Reshaping a nanobody interface against a DinB-like protein

Target, a DinB-like domain-containing protein from Bacteroidota: MDNFIQDFEVLIAAFPSELSAIDTIAFSAKPVPERWSKKEILGHLIDSAMTNYLRFIRAQSEENPQIFYTQDDFCENANYQQSETKQLLDLWLALNKQLLFLFKTLITKSLTMRKCNDLTLAFLMEDYVAHLNHHRQQILS

Starting nanobody: QLQLVESGGGLVQAGGSMRLSCAASRNVDFNWVGWHRQAPGKQRELVAKIRYDTPSYADSVKGRFTISRDNTKNTVYLQMNSLKVEDTAVYYCAAIRDDNYKLYWGQGTQVTVSS

Predicted starting complex, target first:
């Protein structure tokens, strides 16, 4: 089993409790108007999960699809700062549980050498988990 | 327009050292930076990458090459030690801005290791 799959399992199991332990005022506080709050970073992780889910689905049928998003626009337009924290956490958890299942499916089907954005799905799966862990550390600090 | 500019390539004797640099034309955060190489008649291969301060290396260069980042200069380096003739290739810097996975490439710099 690849190390990133195990890391992903650990993240999914641990992060909800870690997030629930953060003081509500601190979670929603913006350091300055131009920077994301911890809550908005959680929102960004939801956007990342949804966009990458589409990448891993479409790349199974399409040859090297090009799928991009504008993370600042997504965060602003989704209005995460005013959303209910429990709703965001439930959505993040559901999306990532399904992504973990999809990663294992792609490995079992031997589809990880297919490409999206000129990168293999194997690379994208590893980088997805690295990106998630990066922001987890940012939220918990 | 965002561009990556490599520098530091050239001719070096086997056993020698060389340092490659990759600088971005704009001050943006790259979440992933890697060095690839392409020897004549070979496919392009990843030799080193750094993601959120975590480096990794191809087996063929472990212990000899070191990737590092200087965020104050928006620059990534590849230090190549104990160079072998087999390391002769065009070296390309590649980067990904955020998790959008849009891959940016440099123009390449030639590294030639003579015996």
């Amino acid at each position: 089993m690849d190390n990133f799959i195990q890391d992903f399992e650990v993240l999914i199991a641990a992060f909800p409790s870690e997030l629930s332990a953060i003081d509500t005022i601190a979670f929603s506080a913006k350091p300055v108007p131009e920077r994301w709050s911890k809550k908005e970073i959680l929102g960004h992780l939801i956007d990342s999960a949804m966009t990458n889910y589409l990448r891993f689905i479409r790349a199974q049928s399409e040859e090297n699809p090009q799928i991009f998003y504008t993370q600042d626009d997504f965060c602003e337009n989704a209005n995460y700062q005013q959303s209910e924290t429990k709703q965001l956490l439930d959505l993040w958890l559901a999306l990532n549980k399904q992504l973990l299942f999809l990663f294992k499916t792609l490995i079992t089907k031997s589809l990880t050498m297919r490409k999206c954005n000129d990168l293999t799905l194997a690379f994208l799966m590893e980088d997805y988990v690295a990106h998630l862990n990066h922001h987890r550390q940012q939220i918990l600090s | 327009q965002l561009q990556l500019v490599e520098s530091g390539g050239g001719l070096v004797q086997a056993g020698g050292s060389m340092r490659l640099s990759c600088a971005a034309s704009r001050n943006v955060d790259f979440n992933w930076v890697g060095w690839h190489r392409q020897a004549p008649g070979k496919q392009r291969e990843l030799v080193a990458k750094i993601r959120y301060d975590t480096p990794s290396y191809a087996d063929s260069v472990k212990g000899r090459f070191t990737i590092s980042r200087d965020n104050t200069k928006n620059t990534v380096y590849l230090q190549m030690n104990s160079l072998k003739v087999e390391d002769t290739a065009v070296y390309y810097c590649a980067a990904i801005r955020d998790d959008n996975y849009k891959l940016y490439w440099g123009q390449g710099t030639q590294v030639t290791v003579s015996s």

The target site combines helical residues, including His44, Arg55, Gln71 and a stretch from Phe123 to His134, with loops carrying Phe68, Tyr69, Asn117 and Leu119. The nanobody meets it with Trp32 in CDR1, Arg51 and Tyr52 in CDR2, and much of CDR3. Numbering is sequential along each chain.

All structures and outcomes here are computed, and none has been checked by experiment. Each step makes swaps in the nanobody and is compared with the reference, the best design so far.

1. Asn31 to Ser in CDR1, with Asp98 to Met in CDR3, ranks better and becomes the reference. The pose shifts: position 98 leaves target Gln71 for His131, and Ser31 grazes target Asp127. Binder Tyr52 gains a hydrogen bond to that aspartate, while Asp99 loses its bonds to target Ser48 and Tyr69. Neither swap can be credited alone.

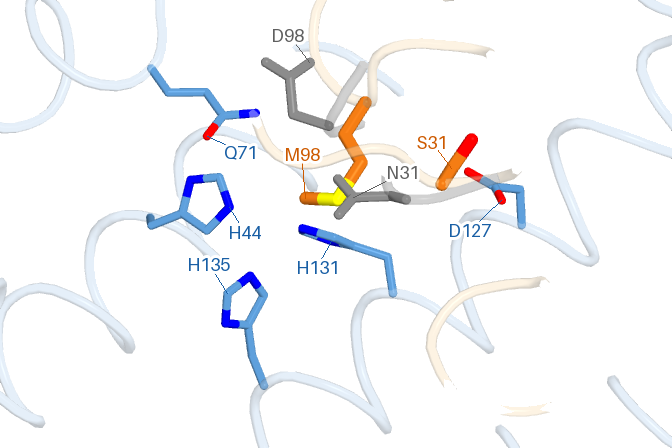
Asp98 to Met and Asn31 to Ser, with old side chains gray, new ones orange, and target residues, including Gln71, Asp127 and His131, blue. Each close-up shows one of several predicted models, with close polar atoms joined by dashes; the text goes by what most predictions agree on, which may be fewer bonds.

2. Asp99 to Tyr in CDR3 ranks better and is kept. The aspartate lay against target Tyr69 and Gln71; the ring also reaches His44 and His131. Binder Asn100 gains hydrogen bonds to target Arg55 and the Tyr69 backbone. These gains probably outweigh losses that include binder Arg51's salt bridge to target Asp127.

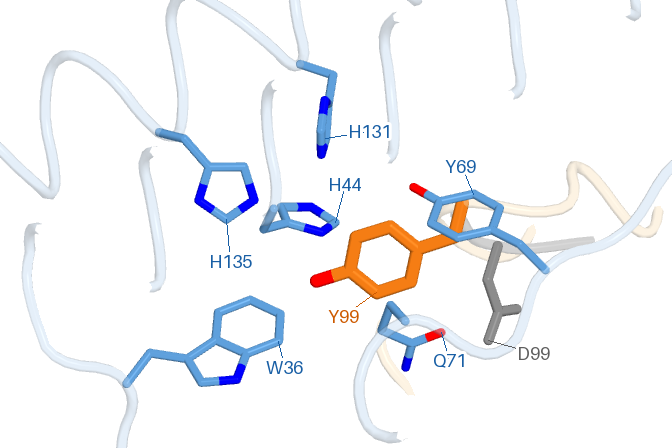
Asp99 to Tyr among target His44, Tyr69, Gln71 and His131.

3. Ile96 to Met and Tyr99 to His, both in CDR3, rank about the same, so the reference stands. Met96 covers target Leu119 and Phe123 as isoleucine did. His99 keeps the tyrosine's neighbours and adds hydrogen bonds to target His44 and His131, suggesting that another polar ring can fit here.

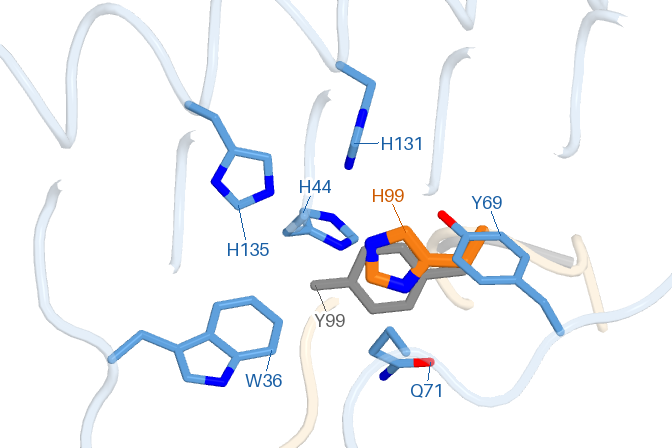
Tyr99 to His beside target His44 and His131.

4. Asn100 to Asp in CDR3 ranks far worse and is dropped. The asparagine hydrogen-bonds to target Arg55 and the Tyr69 backbone, whereas the variant cannot be placed reliably. Aspartate has nearly the same shape, so the likely problem is its charge or its lack of a side-chain hydrogen-bond donor.

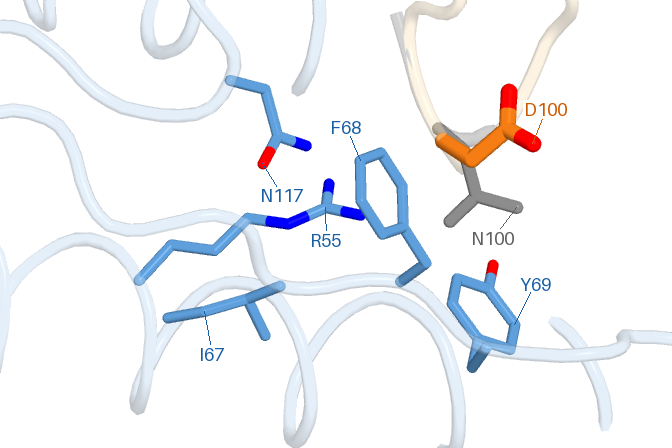
Asn100 to Asp near target Arg55, Phe68 and Tyr69.

5. With Ile96 to Val and Arg97 to Glu in CDR3, the design ranks better, and both swaps carry forward. Val96 still covers target Leu119 and Phe123, and position 97 has no lasting contact before or after. The benefit may be indirect: target Asp127 gains a hydrogen bond from binder Ser31 and recovers its salt bridge with binder Arg51.

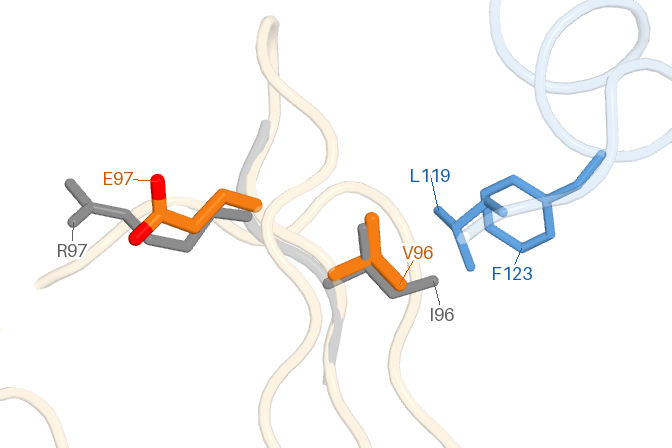
Ile96 to Val and Arg97 to Glu, with target Leu119 and Phe123.

6. Tyr52 to Arg in CDR2, plus Tyr101 to Trp and Leu103 to Phe in CDR3, ranks far worse. In the reference, Tyr52 rests on target Ala130, His131 and His134, and Tyr101 nestles among target Arg55, Leu119, Leu124 and Asp127; Leu103 is peripheral. Losing either tyrosine could be costly, but no dependable pose emerges to explain the drop.

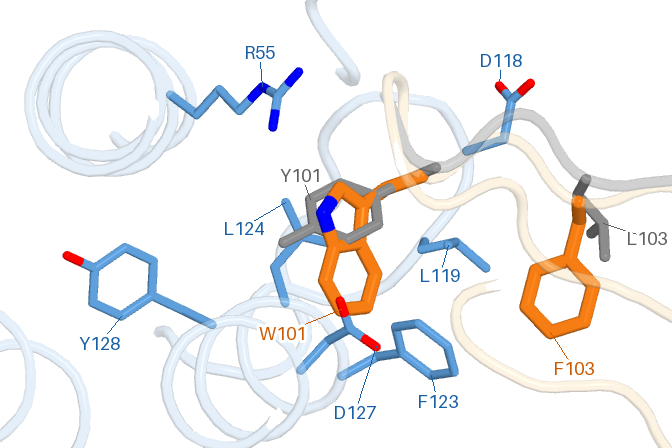
Tyr101 to Trp and Leu103 to Phe, overlaid on the earlier pose, with target Arg55, Leu119 and Asp127.

7. Val96 to Tyr with Tyr99 to Asn ranks far worse. Position 96 keeps target Leu119 but loses Phe123. Asn99 gains a hydrogen bond to target Ser48 while giving up the ring's contacts with His44 and Gln71. Poorer fit at either position could be responsible.

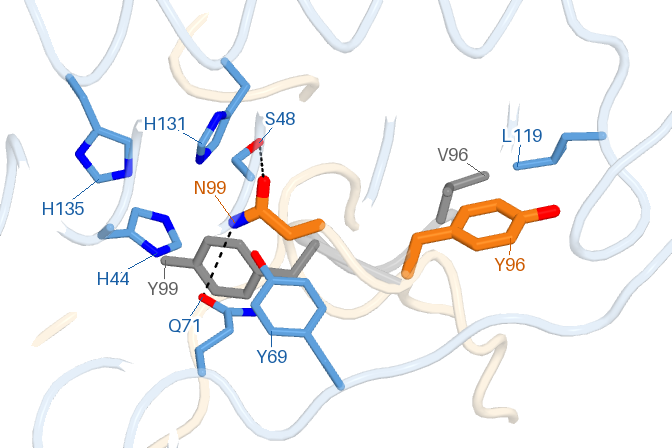
Tyr99 to Asn and Val96 to Tyr, with target His44, Ser48 and Leu119.

8. Pairing Met98 to Ser with Asn100 to Met gives a far worse ranking. The pose becomes uncertain. Met98 only brushed target His134, so suspicion falls on position 100, where methionine cannot reproduce the amide's hydrogen bonds, though the swaps are not separated.

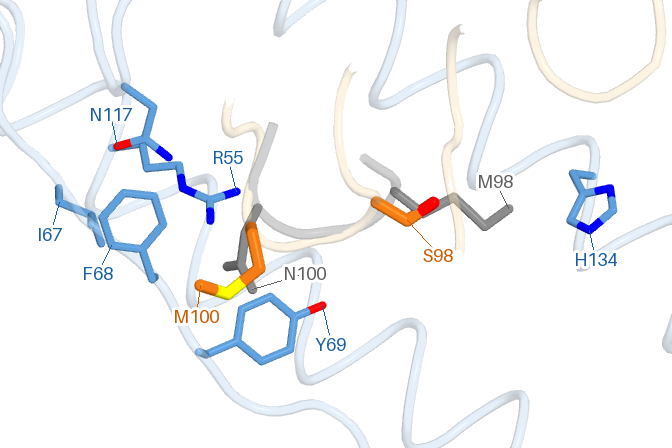
Asn100 to Met and Met98 to Ser, with target Arg55, Tyr69 and His134.

9. Tyr52 to Trp and Asn100 to Tyr together rank far worse. No reliable placement is found. Both swaps add bulk where the nanobody already fits closely, against the target's His131 helix and Phe68 loop respectively, so crowding is plausible.

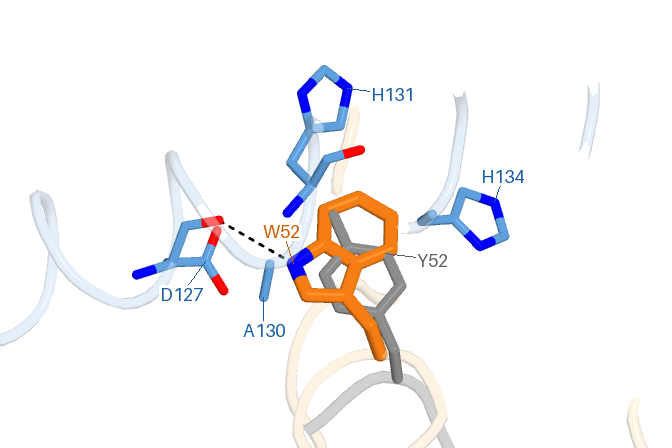
Tyr52 to Trp beside target Ala130, His131 and His134.

10. Trp32 to Thr in CDR1, with Asn100 to Val, ranks far worse. Position 32 still meets target Phe123, though with a much smaller side chain. Val100 touches target Tyr69 and bonds to Arg55 through its backbone, but the amide's hydrogen bonds are gone. Either loss may matter.

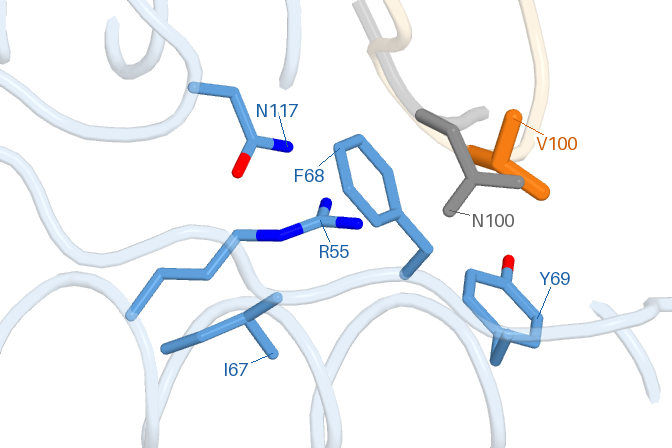
Asn100 to Val near target Arg55 and Tyr69.

11. On its own, Asn100 to Tyr ranks far worse. The complex cannot be modelled with confidence, perhaps because the ring cannot fit where the amide meets the target's Tyr69 backbone. This swap alone could account for step 9, leaving binder Trp52 unjudged.

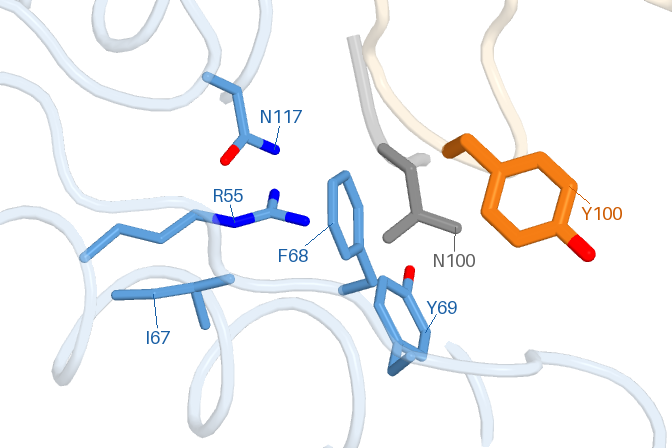
Asn100 to Tyr, overlaid on the earlier pose, with target Arg55, Phe68 and Tyr69.

12. Lys49 to His in CDR2, with Met98 to Leu, ranks worse. The old side chains only skim target Glu126 and His134, respectively, and the new ones make no lasting contact. Such small changes do not explain the result.

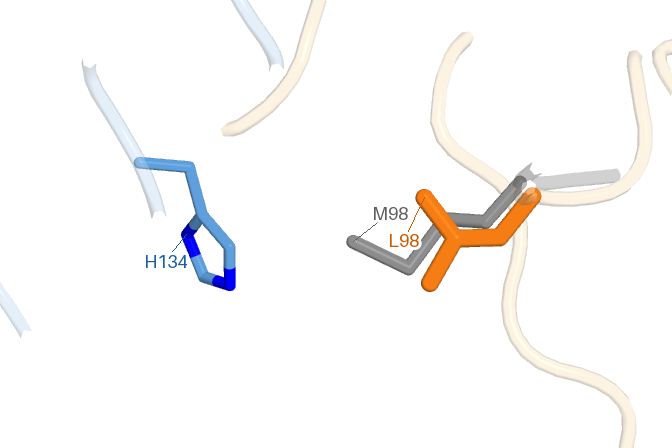
Met98 to Leu near target His134.

13. After Ser31 to Thr and Tyr99 to Ala, the design ranks far worse. Threonine preserves the hydrogen bond to target Asp127, but alanine cannot reach target His44 or His131, and the pose moves. The missing ring seems the likelier cause.

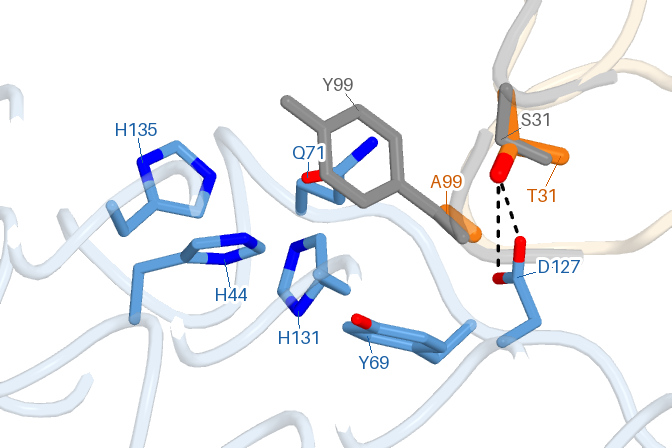
Tyr99 to Ala and Ser31 to Thr, with target His44, Asp127 and His131.

14. Met98 to Asp ranks far worse. A neutral side chain at the edge of target His134 becomes a carboxylate close to target Asp127. Repulsion between the negative charges probably explains why restoring this starting residue costs so much.

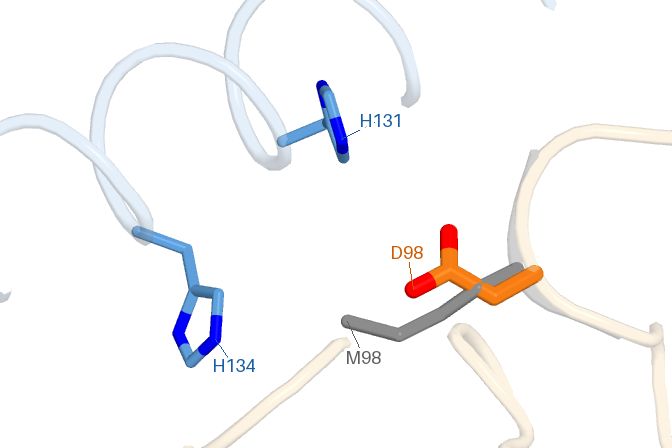
Met98 to Asp near target His131 and His134.

15. Ser31 to Tyr with Arg51 to Lys in CDR2 ranks worse. Position 31 loses its hydrogen bond to target Asp127. Arginine formed salt bridges with target Glu126 and Asp127, but lysine, despite its matching charge, makes only glancing contact. The pose also shifts, taking binder Val96 off its hydrophobic patch.

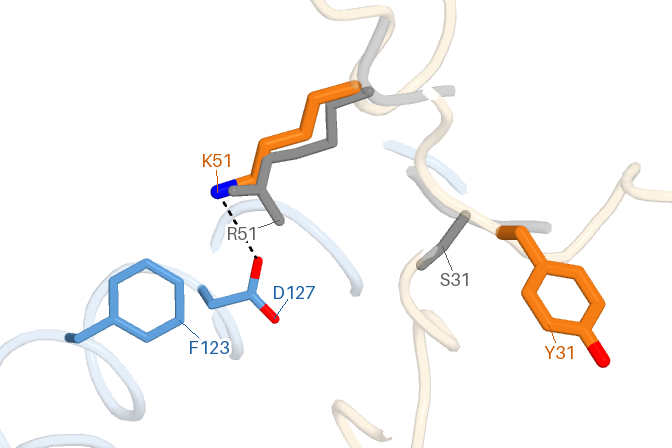
Arg51 to Lys and Ser31 to Tyr, with the old binder overlaid on the new pose, near target Phe123 and Asp127.

16. Arg51 to Asn plus Tyr99 to Phe ranks far worse, leaving the step 5 design as the reference. Asn51 replaces the salt bridges with a hydrogen bond to target Asp127, and Phe99 loses target His131. The tyrosine hydroxyl may matter, but this pair does not isolate it.

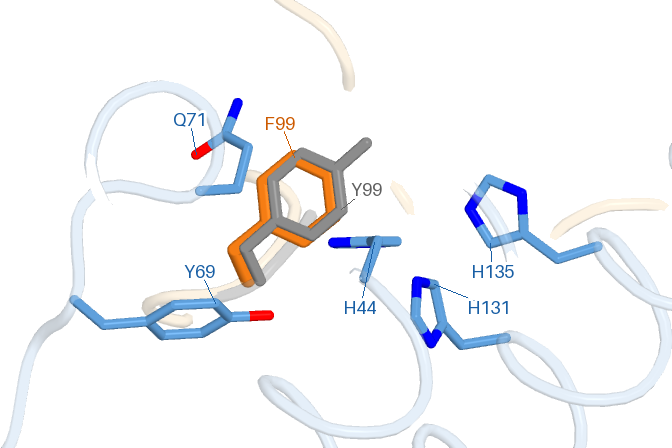
Tyr99 to Phe among target His44, Gln71 and His131.

17. Arg51 to Ser, Tyr99 to Asp and Lys102 to Arg rank better together and form the new reference. Ser51 gives up the salt bridges, but Asp99 hydrogen-bonds to target His44, Gln71 and His131. In CDR3, Arg102 lies against target Phe68, where lysine had no lasting contact, and Met98 returns to target His131. The aspartate replaced in step 2 lacked these hydrogen bonds, so its value apparently depends on its surroundings.

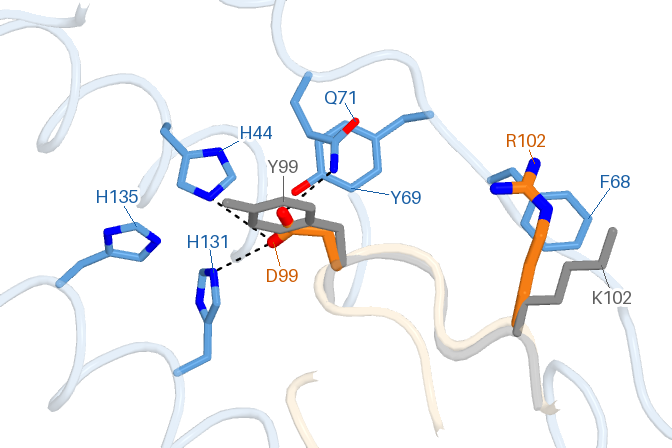
Tyr99 to Asp and Lys102 to Arg, with target His44, Phe68, Gln71 and His131.

18. Met98 to Asn ranks worse and is not kept. Position 98 trades contact with target His131 for a backbone hydrogen bond to Gln71. Binder Ser31 and Asp99 lose their bonds to target Asp127 and His44, respectively, though Asp99 gains one to target Ser48. Methionine may help hold the loop in a favorable position.

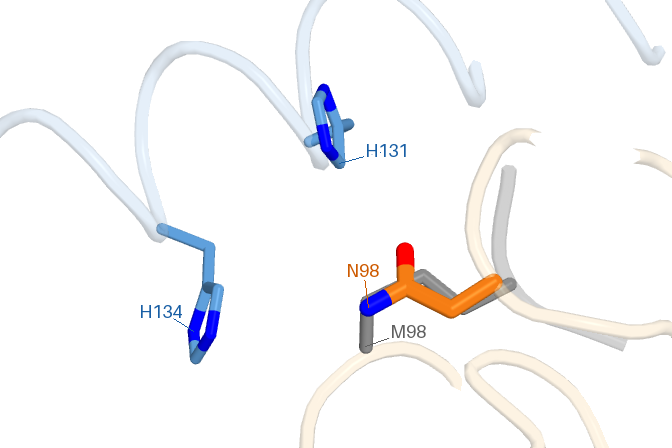
Met98 to Asn near target His131 and His134.

The best design comes from step 17 and ranks far better than the start, with a confidently predicted interface. It carries Ser31, Ser51, Val96, Glu97, Met98 and Arg102, and position 99 is back to aspartate.

Final nanobody: QLQLVESGGGLVQAGGSMRLSCAASRNVDFSWVGWHRQAPGKQRELVAKISYDTPSYADSVKGRFTISRDNTKNTVYLQMNSLKVEDTAVYYCAAVEMDNYRLYWGQGTQVTVSS

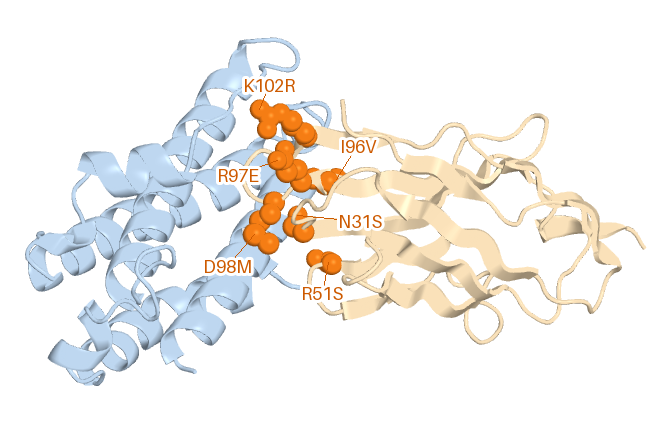
The final complex, with the target pale blue, the nanobody pale orange, and side chains that differ from the start as orange spheres.

The predictions favor an interface centred on CDR3. Keep binder Asn100, whose amide meets the target's Tyr69 backbone: every design replacing it ranks far worse. Position 99 appears to want a polar side chain reaching both target His44 and His131, as tyrosine, histidine or a suitably placed aspartate does. Methionine is preferred at 98, and valine suits position 96 over target Leu119 and Phe123.

Around this core, the favored design uses the aromatic binder residues Trp32, Tyr52 and Tyr101 for packing, a small hydroxyl at 31 for target Asp127, and Arg102 against target Phe68, although none is tested alone. Binder Arg51's salt bridges are dispensable in the final combination. The predictions argue against an acid at 98 near target Asp127, side chains at 99 that miss either histidine, and even a close mimic of asparagine at 100.